Q: Let's begin with the two sequences. The target is a DUF402 domain-containing protein from Nocardioidaceae, and the binder is a nanobody, a single antibody domain.
Target sequence: MRFEAGHPVRVEFTKWGGRPHWSFTGLYLGEDEHGEWIGHPVGTEFARPGRGWVADWESVSLVPHHDAAHFPAFNRPNERVTSQIYVDMCTPPVWQDSTVTCIDLDLDVVKKFDGSVYIDDEDEFEHHQIEYGYPPEIISMTEDSAERVYLAVKESRAPYDATPERWFEVLAGL
Starting nanobody sequence: EVQLVESGGGVVQPGGSLRLSCVASRIVSSKFAVAWYRQTPGNQRDWLATIMSSDTKYYADSVKGRFTVSRDNAKNTVYLQMNSLRPEDTALYYCRDVNHSYWGQGTLVTVSS

Modelled complex:
């Protein structure tokens, strides 16, 4: 394991070109065959330029193994949160010390608590391909990752099954 | 962006106690979350304890039960109370806003007879 459970972990998303995007600090939980898990307790501050909020729900997120081009998050039920699973398509997340960085690539795979599953922000992705000048290989990587994640989420393949429950238990035991 | 300044380090005998302070260099309008670390020469910084904006506290196993983190909102200060100090606690101690990558100068704690 990279750290002991409870160790602070910074997560920093940027947009293409190094533009700041969402950033936040979570707690290292541990590692399994899917990757390294980060906990976000009630009170986690999520921020980007010009806005932010403090979460009143718990979540866990996954830094996947094998240079996967996505960043899954799993939410506990809450009155204000309708997404059970939220997976950002991004460049493969990389660790530097206790910071994880990746570039957000617009597409998201979402599973709602009502069971519906969809890909979000396709129009934003198409716009940014032109505006930011995404290379063709980045476009292909992002589309392929979104399709694979969509099917995995839709079919409840691990880790989009009960796998996150273990990590919610680790978070609660801190 | 808030800068945090460590203080309260010194020389203490084994079994003794010290309280470190982590104070904002300017007035802040909201609670901030603080993590404490320590470092010996030639080694990485070790995480010790965190106090979240919610006042939830987390401790590394190596200090759990001996160190306590707390906050005084009126003074914009976070404290690290260190009890039952051991020679292996000798280090340069740092505090840091968990949402920030800046490191200060640190405060030196020496545990020696």
């Amino acid at each position: 394991m990279r750290f002991e459970a409870g160790h602070p972990v910074r997560v920093e998303f940027t947009k293409w070109g190094g533009r700041p995007h969402w950033s936040f600090t979570g707690l290292y939980l541990g590692e399994d065959e899917h990757g390294e898990w980060i906990g976000h307790p009630v009170g986690t501050e999520f921020a980007r330029p010009g806005r932010g909020w403090v979460a009143d729900w718990e979540s866990v997120s996954l830094v996947p193994h094998h240079d996967a081009a996505h960043f899954p998050a799993f939410n506990r039920p809450n009155e204000r949160v309708t997404s059970q699973i939220y997976v950002d398509m991004c460049t493969p997340p990389v660790w530097q010390d206790s910071t994880v960085t990746c570039i957000d690539l617009d597409l998201d795979v979402v599973k709602k608590f009502d069971g519906s599953v969809y890909i979000d922000d396709e129009d934003e992705f198409e716009h940014h391909q032109i505006e930011y000048g995404y290379p063709p290989e980045i476009i292909s990587m992002t589309e392929d990752s979104a399709e694979r994640v969509y099917l995995a989420v839709k079919e409840s393949r691990a880790p989009y099954d009960a796998t996150p429950e273990r990590w919610f238990e680790v978070l609660a035991g801190l | 962006e808030v800068q945090l300044v460590e203080s309260g380090g010194g020389v203490v005998q084994p079994g003794g106690s010290l309280r470190l302070s982590c104070v904002a260099s300017r007035i802040v309008s909201s609670k901030f979350a603080v993590a404490w670390y320590r470092q010996t020469p030639g080694n990485q910084r070790d995480w010790l304890a965190t106090i979240m904006s919610s006042d939830t506290k987390y401790y590394a196993d190596s200090v759990k039960g001996r160190f306590t983190v707390s906050r005084d909102n009126a003074k914009n200060t976070v404290y690290l109370q260190m009890n039952s100090l051991r020679p292996e606690d000798t280090a340069l101690y740092y505090c840091r806003d968990v949402n920030h990558s800046y490191w200060g100068q640190g405060t030196l704690v020496t545990v020696s007879s």
Where do they meet?

A: Numbering here simply runs along each chain, not by an antibody scheme. The nanobody sits over target strands carrying Gly6, His7, Pro8, Arg10, Thr25 and Leu27, with Glu4 and Leu174 in nearby loops. The patch is mixed: greasy at Pro8, Leu27 and Leu174, polar at Thr25, charged at Glu4 and Arg10. On the binder, framework Trp47 packs against Glu4, Gly6, His7 and Pro8, while Tyr58 in CDR2 covers Leu27 and Leu174. In CDR3, Val98 meets Thr25, and Asn99 hydrogen-bonds to Arg10 and Thr25. Framework Asp61 offers a backbone hydrogen bond to Glu4, though the two negative charges lie close together. All of this, structures and binding effects alike, is computed; nothing has been measured.

Q: The first variant carries two mutations, alanine 35 to tyrosine and asparagine 99 to threonine. Would the pair be considered an affinity-maturing change?

A: In the parent, Ala35 in CDR1 makes only slight contact with the target's Pro8, while Asn99 holds Arg10 and Thr25. No, the pair is predicted to erode affinity, by a large margin, so the parent stays. The model finds no trustworthy placement for either new residue. Tyrosine is far bulkier than alanine, which may be part of the trouble, but the two mutations can't be separated here.

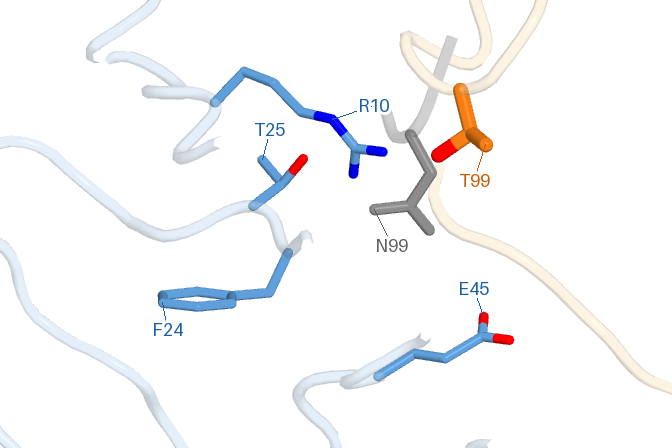
Close-up of asparagine 99 to threonine, laid onto the earlier design's pose, with the old side chain gray, the new one orange and target residues Arg10, Phe24, Thr25 and Glu45 blue. Dashes in these pictures mark polar contacts in a single prediction; only those that persist from model to model count as bonds in the text.

Q: Next, alanine 35 to valine together with tyrosine 58 to tryptophan. Does this pair favour binding or disfavour it?

A: Ala35 just grazes Pro8, and Tyr58 packs against Leu27 and Leu174. The pair disfavours binding, according to the prediction, and heavily; the parent is unchanged. Neither new side chain gets a reliable position, so there are no contacts to reason from, and the loss can't be assigned to one mutation.

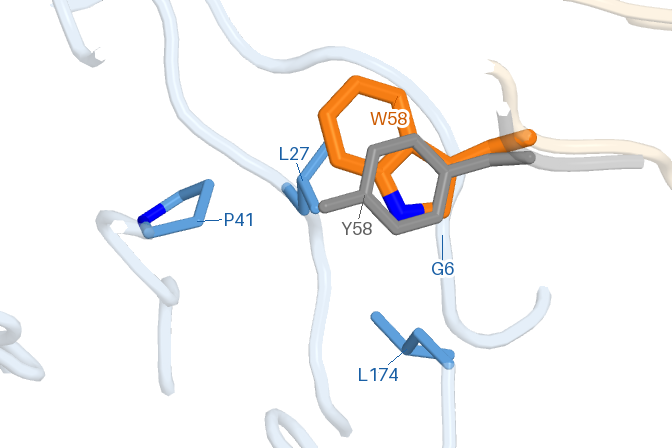
Close-up of tyrosine 58 to tryptophan, with target residues Gly6, Leu27, Pro41 and Leu174.

Q: What about tyrosine 58 to tryptophan with asparagine 99 to tyrosine? Does that variant lose affinity for the target?

A: This replaces both the CDR2 residue on Leu27 and Leu174 and the CDR3 residue bonded to Arg10 and Thr25. Yes, a large loss of affinity is predicted, and the parent is kept. Again the modelled pose is too uncertain to read. Two larger aromatics may be hard to fit, but which one does the harm is unknown.

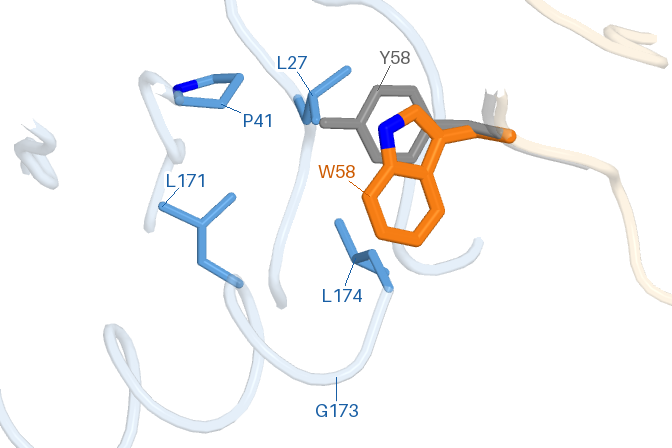
Close-up of tyrosine 58 to tryptophan, laid onto the earlier design's pose, with target residues Leu27, Pro41, Leu171, Gly173 and Leu174.

Q: Now a single mutation, asparagine 99 to methionine. Would it be considered affinity-maturing?

A: Asn99 hydrogen-bonds to the target's Arg10 and Thr25 and packs on Arg10. No, the mutation is expected to erode affinity, plainly though not drastically, and isn't carried forward. Met99 packs on Ser23, Phe24 and Thr25, and its backbone still bonds to Arg10. The likely cost is polarity: methionine's greasy side chain can't stand in for asparagine's hydrogen bonds.

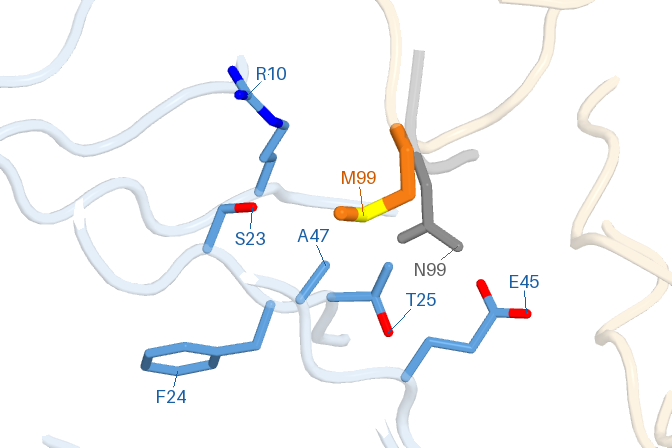
Close-up of asparagine 99 to methionine, with target residues Arg10, Ser23, Phe24, Thr25, Glu45 and Ala47.

Q: Alanine 35 to tryptophan, on its own. Does it favour binding or disfavour it?

A: The small Ala35 has only a light touch on Pro8. Tryptophan strongly disfavours binding in the prediction, so the parent remains. No dependable pose emerges for Trp35. Size is the likeliest culprit, since tryptophan is the largest side chain and replaces one of the smallest.

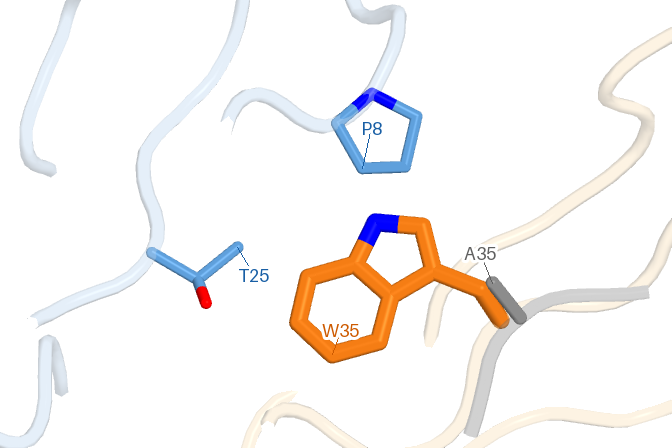
Close-up of alanine 35 to tryptophan, with target residues Pro8 and Thr25.

Q: Tyrosine 58 to phenylalanine removes just one hydroxyl. Does this variant lose affinity?

A: Tyr58 rests on Leu27 and Leu174, with no hydrogen bond to the target seen in the model. Yes, affinity is predicted to fall sharply, and the parent stands. Phe58 has no confidently modelled position. The ring is retained, so the parent's contacts don't explain why losing the hydroxyl should cost so much.

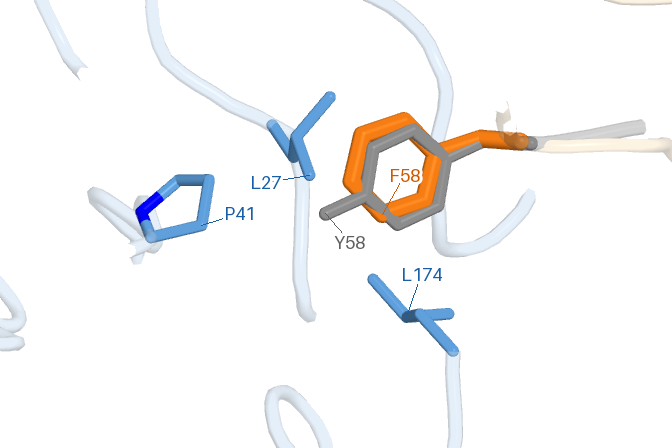
Close-up of tyrosine 58 to phenylalanine, with target residues Leu27, Pro41 and Leu174.

Q: Serine 101 to asparagine is next, late in CDR3. Is that affinity-maturing?

A: Ser101 has no lasting contact with the target. Yes, the mutation is predicted to mature affinity, a clear gain, and this variant becomes the parent. Yet Asn101 doesn't touch the target steadily either. The changes lie elsewhere: the binder's Tyr37 now hydrogen-bonds to His7 and Ser54 packs on Gly43, while Val98 moves off Thr25. Any benefit is presumably indirect, and the contacts don't show how it arises.

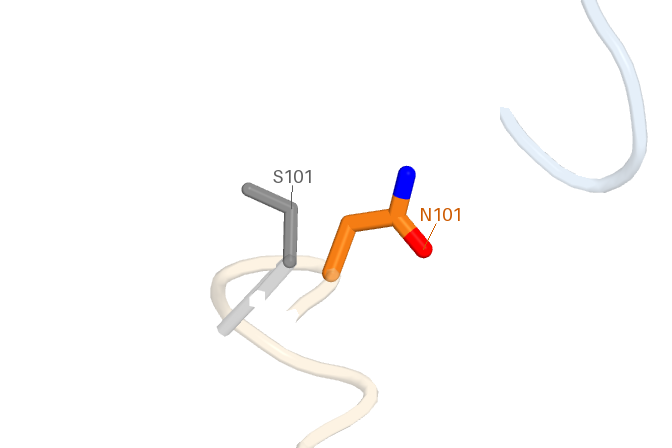
Close-up of serine 101 to asparagine, with no target residue close enough to be drawn.

Q: On that new parent, take tyrosine 58 to arginine with valine 98 to glutamate. Does the pair favour binding or disfavour it?

A: Tyr58 still covers Leu27 and Leu174, and Val98 now packs on Pro8. The pair is predicted to disfavour binding by a wide margin, so the parent is retained. That is despite new contacts: Arg58 packs on Gly6, Leu27 and Leu174 and hydrogen-bonds to the backbone of Leu171 and Leu174, while Glu98 keeps Pro8 and adds a backbone bond to Thr25. Tyr37 loses His7, however, and Arg96 loses its hydrogen bond to Ser98. Placing charge on a partly greasy surface may also cost something, but the two mutations aren't separated.

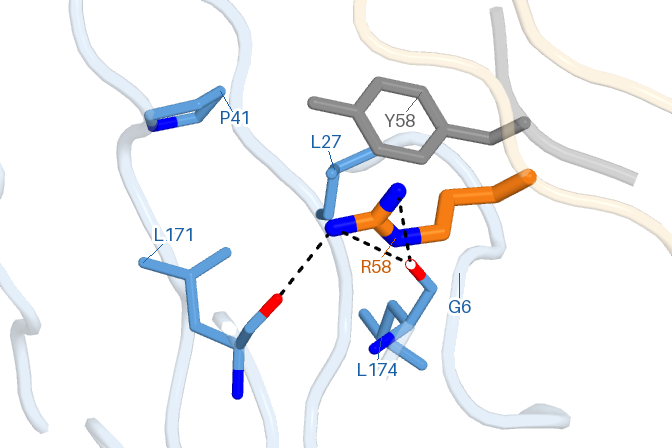
Close-up of tyrosine 58 to arginine, with target residues Gly6, Leu27, Pro41, Leu171 and Leu174.

Q: Tyrosine 58 to phenylalanine again, this time on the newer parent. Does the variant lose affinity?

A: The tyrosine's partners are the same, Leu27 and Leu174. Yes, a large drop is predicted here too, and the parent doesn't change. This time the pose is readable, and Phe58 packs on the same two leucines. The only chemical difference is the missing hydroxyl, so the position seems to value it, though the contacts don't say why.

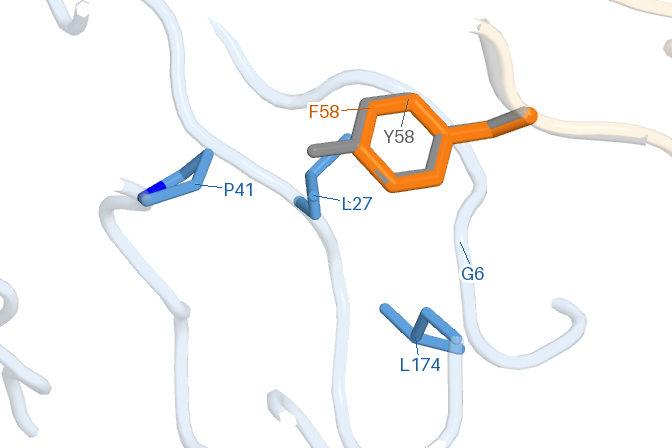
Close-up of tyrosine 58 to phenylalanine on the newer parent, with target residues Gly6, Leu27, Pro41 and Leu174.

Q: Consider arginine 96 to glycine, in CDR3. Would that be an affinity-maturing change?

A: Arg96 hydrogen-bonds to the target's Ser98. No, it is predicted to erode affinity severely, and the parent is kept. Gly96 has no side chain and makes no steady contact. Val98 regains Thr25, but Tyr37 loses His7 and Met52 loses Thr25. The simplest reading is that losing arginine's polar side chain costs the Ser98 bond and unsettles its neighbours.

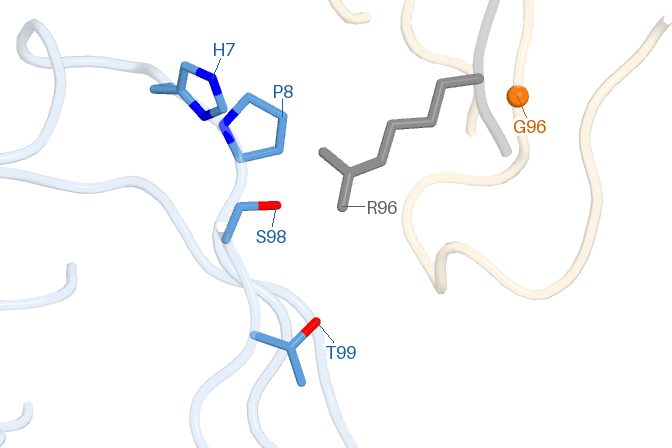
Close-up of arginine 96 to glycine, with target residues His7, Pro8, Ser98 and Thr99.

Q: Tyrosine 58 to tryptophan now comes alone. Does it favour binding or disfavour it?

A: Tyr58 is still the residue on Leu27 and Leu174. Tryptophan is predicted to disfavour binding strongly, leaving the parent in place. The model can't position Trp58 with confidence. With no second mutation to share the blame, the larger ring system itself appears unwelcome, perhaps because of its bulk.

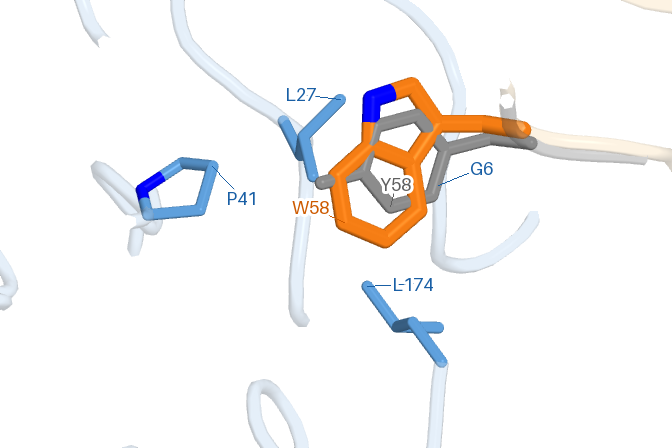
Close-up of tyrosine 58 to tryptophan as a single mutation, with target residues Gly6, Leu27, Pro41 and Leu174.

Q: Valine 98 to tyrosine puts an aromatic ring in CDR3. Does that variant lose affinity?

A: Val98 packs on Pro8. No, affinity is predicted to be about the same, and with no gain the parent stays. Tyr98 reaches Pro8, Val9, Thr25 and Ser98, and hydrogen-bonds to Ser98 and, through its backbone, to Arg10. In exchange, neighbouring Asn99 gives up its bonds to Arg10 and Thr25. The gains and losses plausibly cancel.

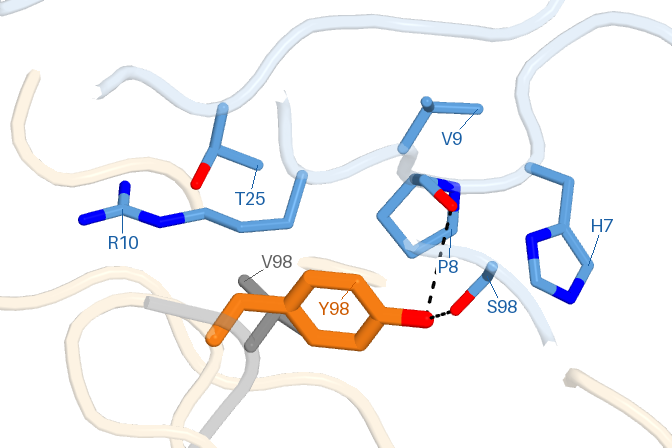
Close-up of valine 98 to tyrosine, with target residues His7, Pro8, Val9, Arg10, Thr25 and Ser98.

Q: Asparagine 99 to aspartate swaps a neutral side chain for a negative one of similar size. Is it affinity-maturing?

A: Asn99 bonds to Arg10 and Thr25 and packs on Arg10. Yes, it is predicted to mature affinity, a clear improvement, and it becomes the new parent. Asp99 keeps both partners and adds a salt bridge to Arg10. Opposite charges attract, which probably accounts for the gain.

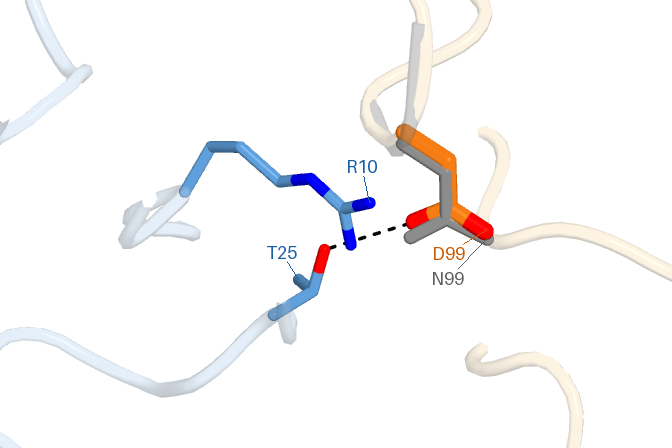
Close-up of asparagine 99 to aspartate, with target residues Arg10 and Thr25.

Q: With Asp99 in place, try tyrosine 58 to isoleucine. Does it favour binding or disfavour it?

A: Tyr58 continues to pack on Leu27 and Leu174. Isoleucine disfavours binding in the prediction, plainly rather than drastically, and the parent holds. Ile58 touches Gly6 and Leu27 but no longer Leu174. It is greasy enough, but smaller than tyrosine and without a ring, so it probably covers less of the patch.

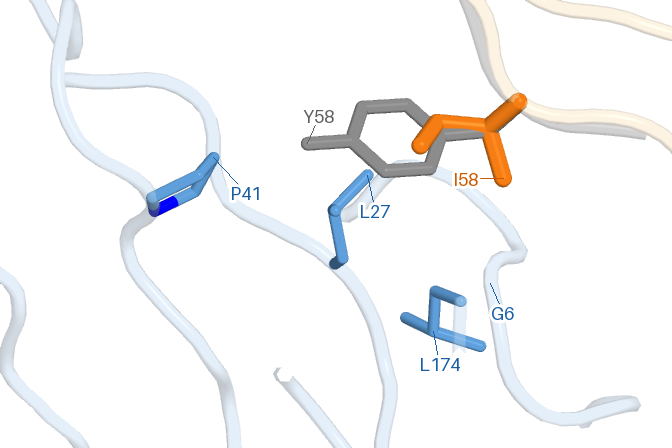
Close-up of tyrosine 58 to isoleucine, with target residues Gly6, Leu27, Pro41 and Leu174.

Q: Alanine 33 to valine in CDR1 comes with threonine 56 to asparagine in CDR2. Does this variant lose affinity?

A: Ala33 barely reaches Thr25, and Thr56 has no steady target contact. No, it is predicted to gain affinity, clearly so, and it replaces the parent. Val33 now packs on Thr25, and Asn56 hydrogen-bonds to the backbone of Val42. A slightly larger greasy side chain and a polar one each find a partner, but their shares of the gain can't be told apart.

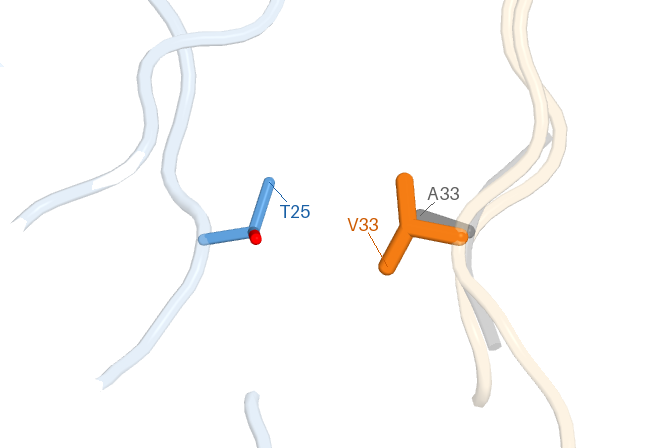
Close-up of alanine 33 to valine, with target residue Thr25.

Q: Which design is the overall best, then?

A: The one just described, with valine 33, asparagine 56, aspartate 99 and asparagine 101. It is predicted to bind far better than the starting design, and its modelled interface is confident. Whether it truly binds is unknown.
Final nanobody sequence: EVQLVESGGGVVQPGGSLRLSCVASRIVSSKFVVAWYRQTPGNQRDWLATIMSSDNKYYADSVKGRFTVSRDNAKNTVYLQMNSLRPEDTALYYCRDVDHNYWGQGTLVTVSS

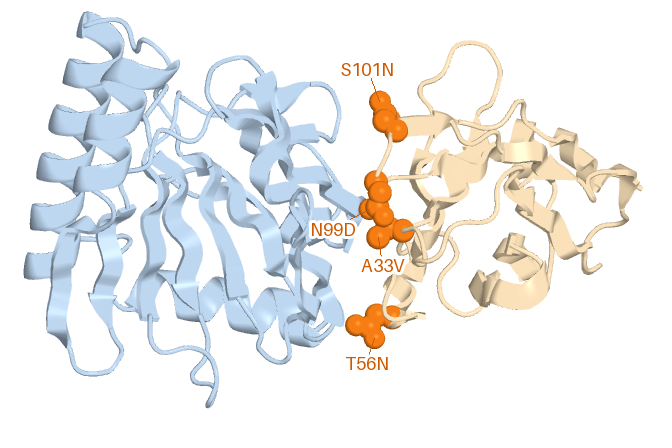
The whole final complex, with the target pale blue, the binder pale orange and the side chains that differ from the start shown as orange spheres.

Q: What does this target want from a binder?

A: The predictions favour tyrosine at 58, over Leu27 and Leu174: phenylalanine, tryptophan and isoleucine all do worse alone, and arginine does worse in a pair. At 99, facing Arg10 and Thr25, they favour a negative, hydrogen-bonding side chain. Aspartate beats asparagine, methionine falls behind, and threonine and tyrosine fail only in pairs, so their own effects are unclear.

At 96, arginine's bond to Ser98 looks worth keeping over glycine. At 98, valine and tyrosine come out even, so added contacts there aren't a gain if residue 99 loses its own; glutamate is untested alone. Position 35 seems to want something small: tryptophan fails by itself, while valine and tyrosine were seen only in failing pairs. Valine at 33 and asparagine at 56 are favoured together, and asparagine at 101 helps without touching the target. Trp47 and Asp61 hold the Glu4 side throughout but were never varied, so their importance is inferred from contacts alone.

What to avoid, on these predictions, is bulk at 35, any of the tried replacements for Tyr58, and a greasy side chain opposite Arg10.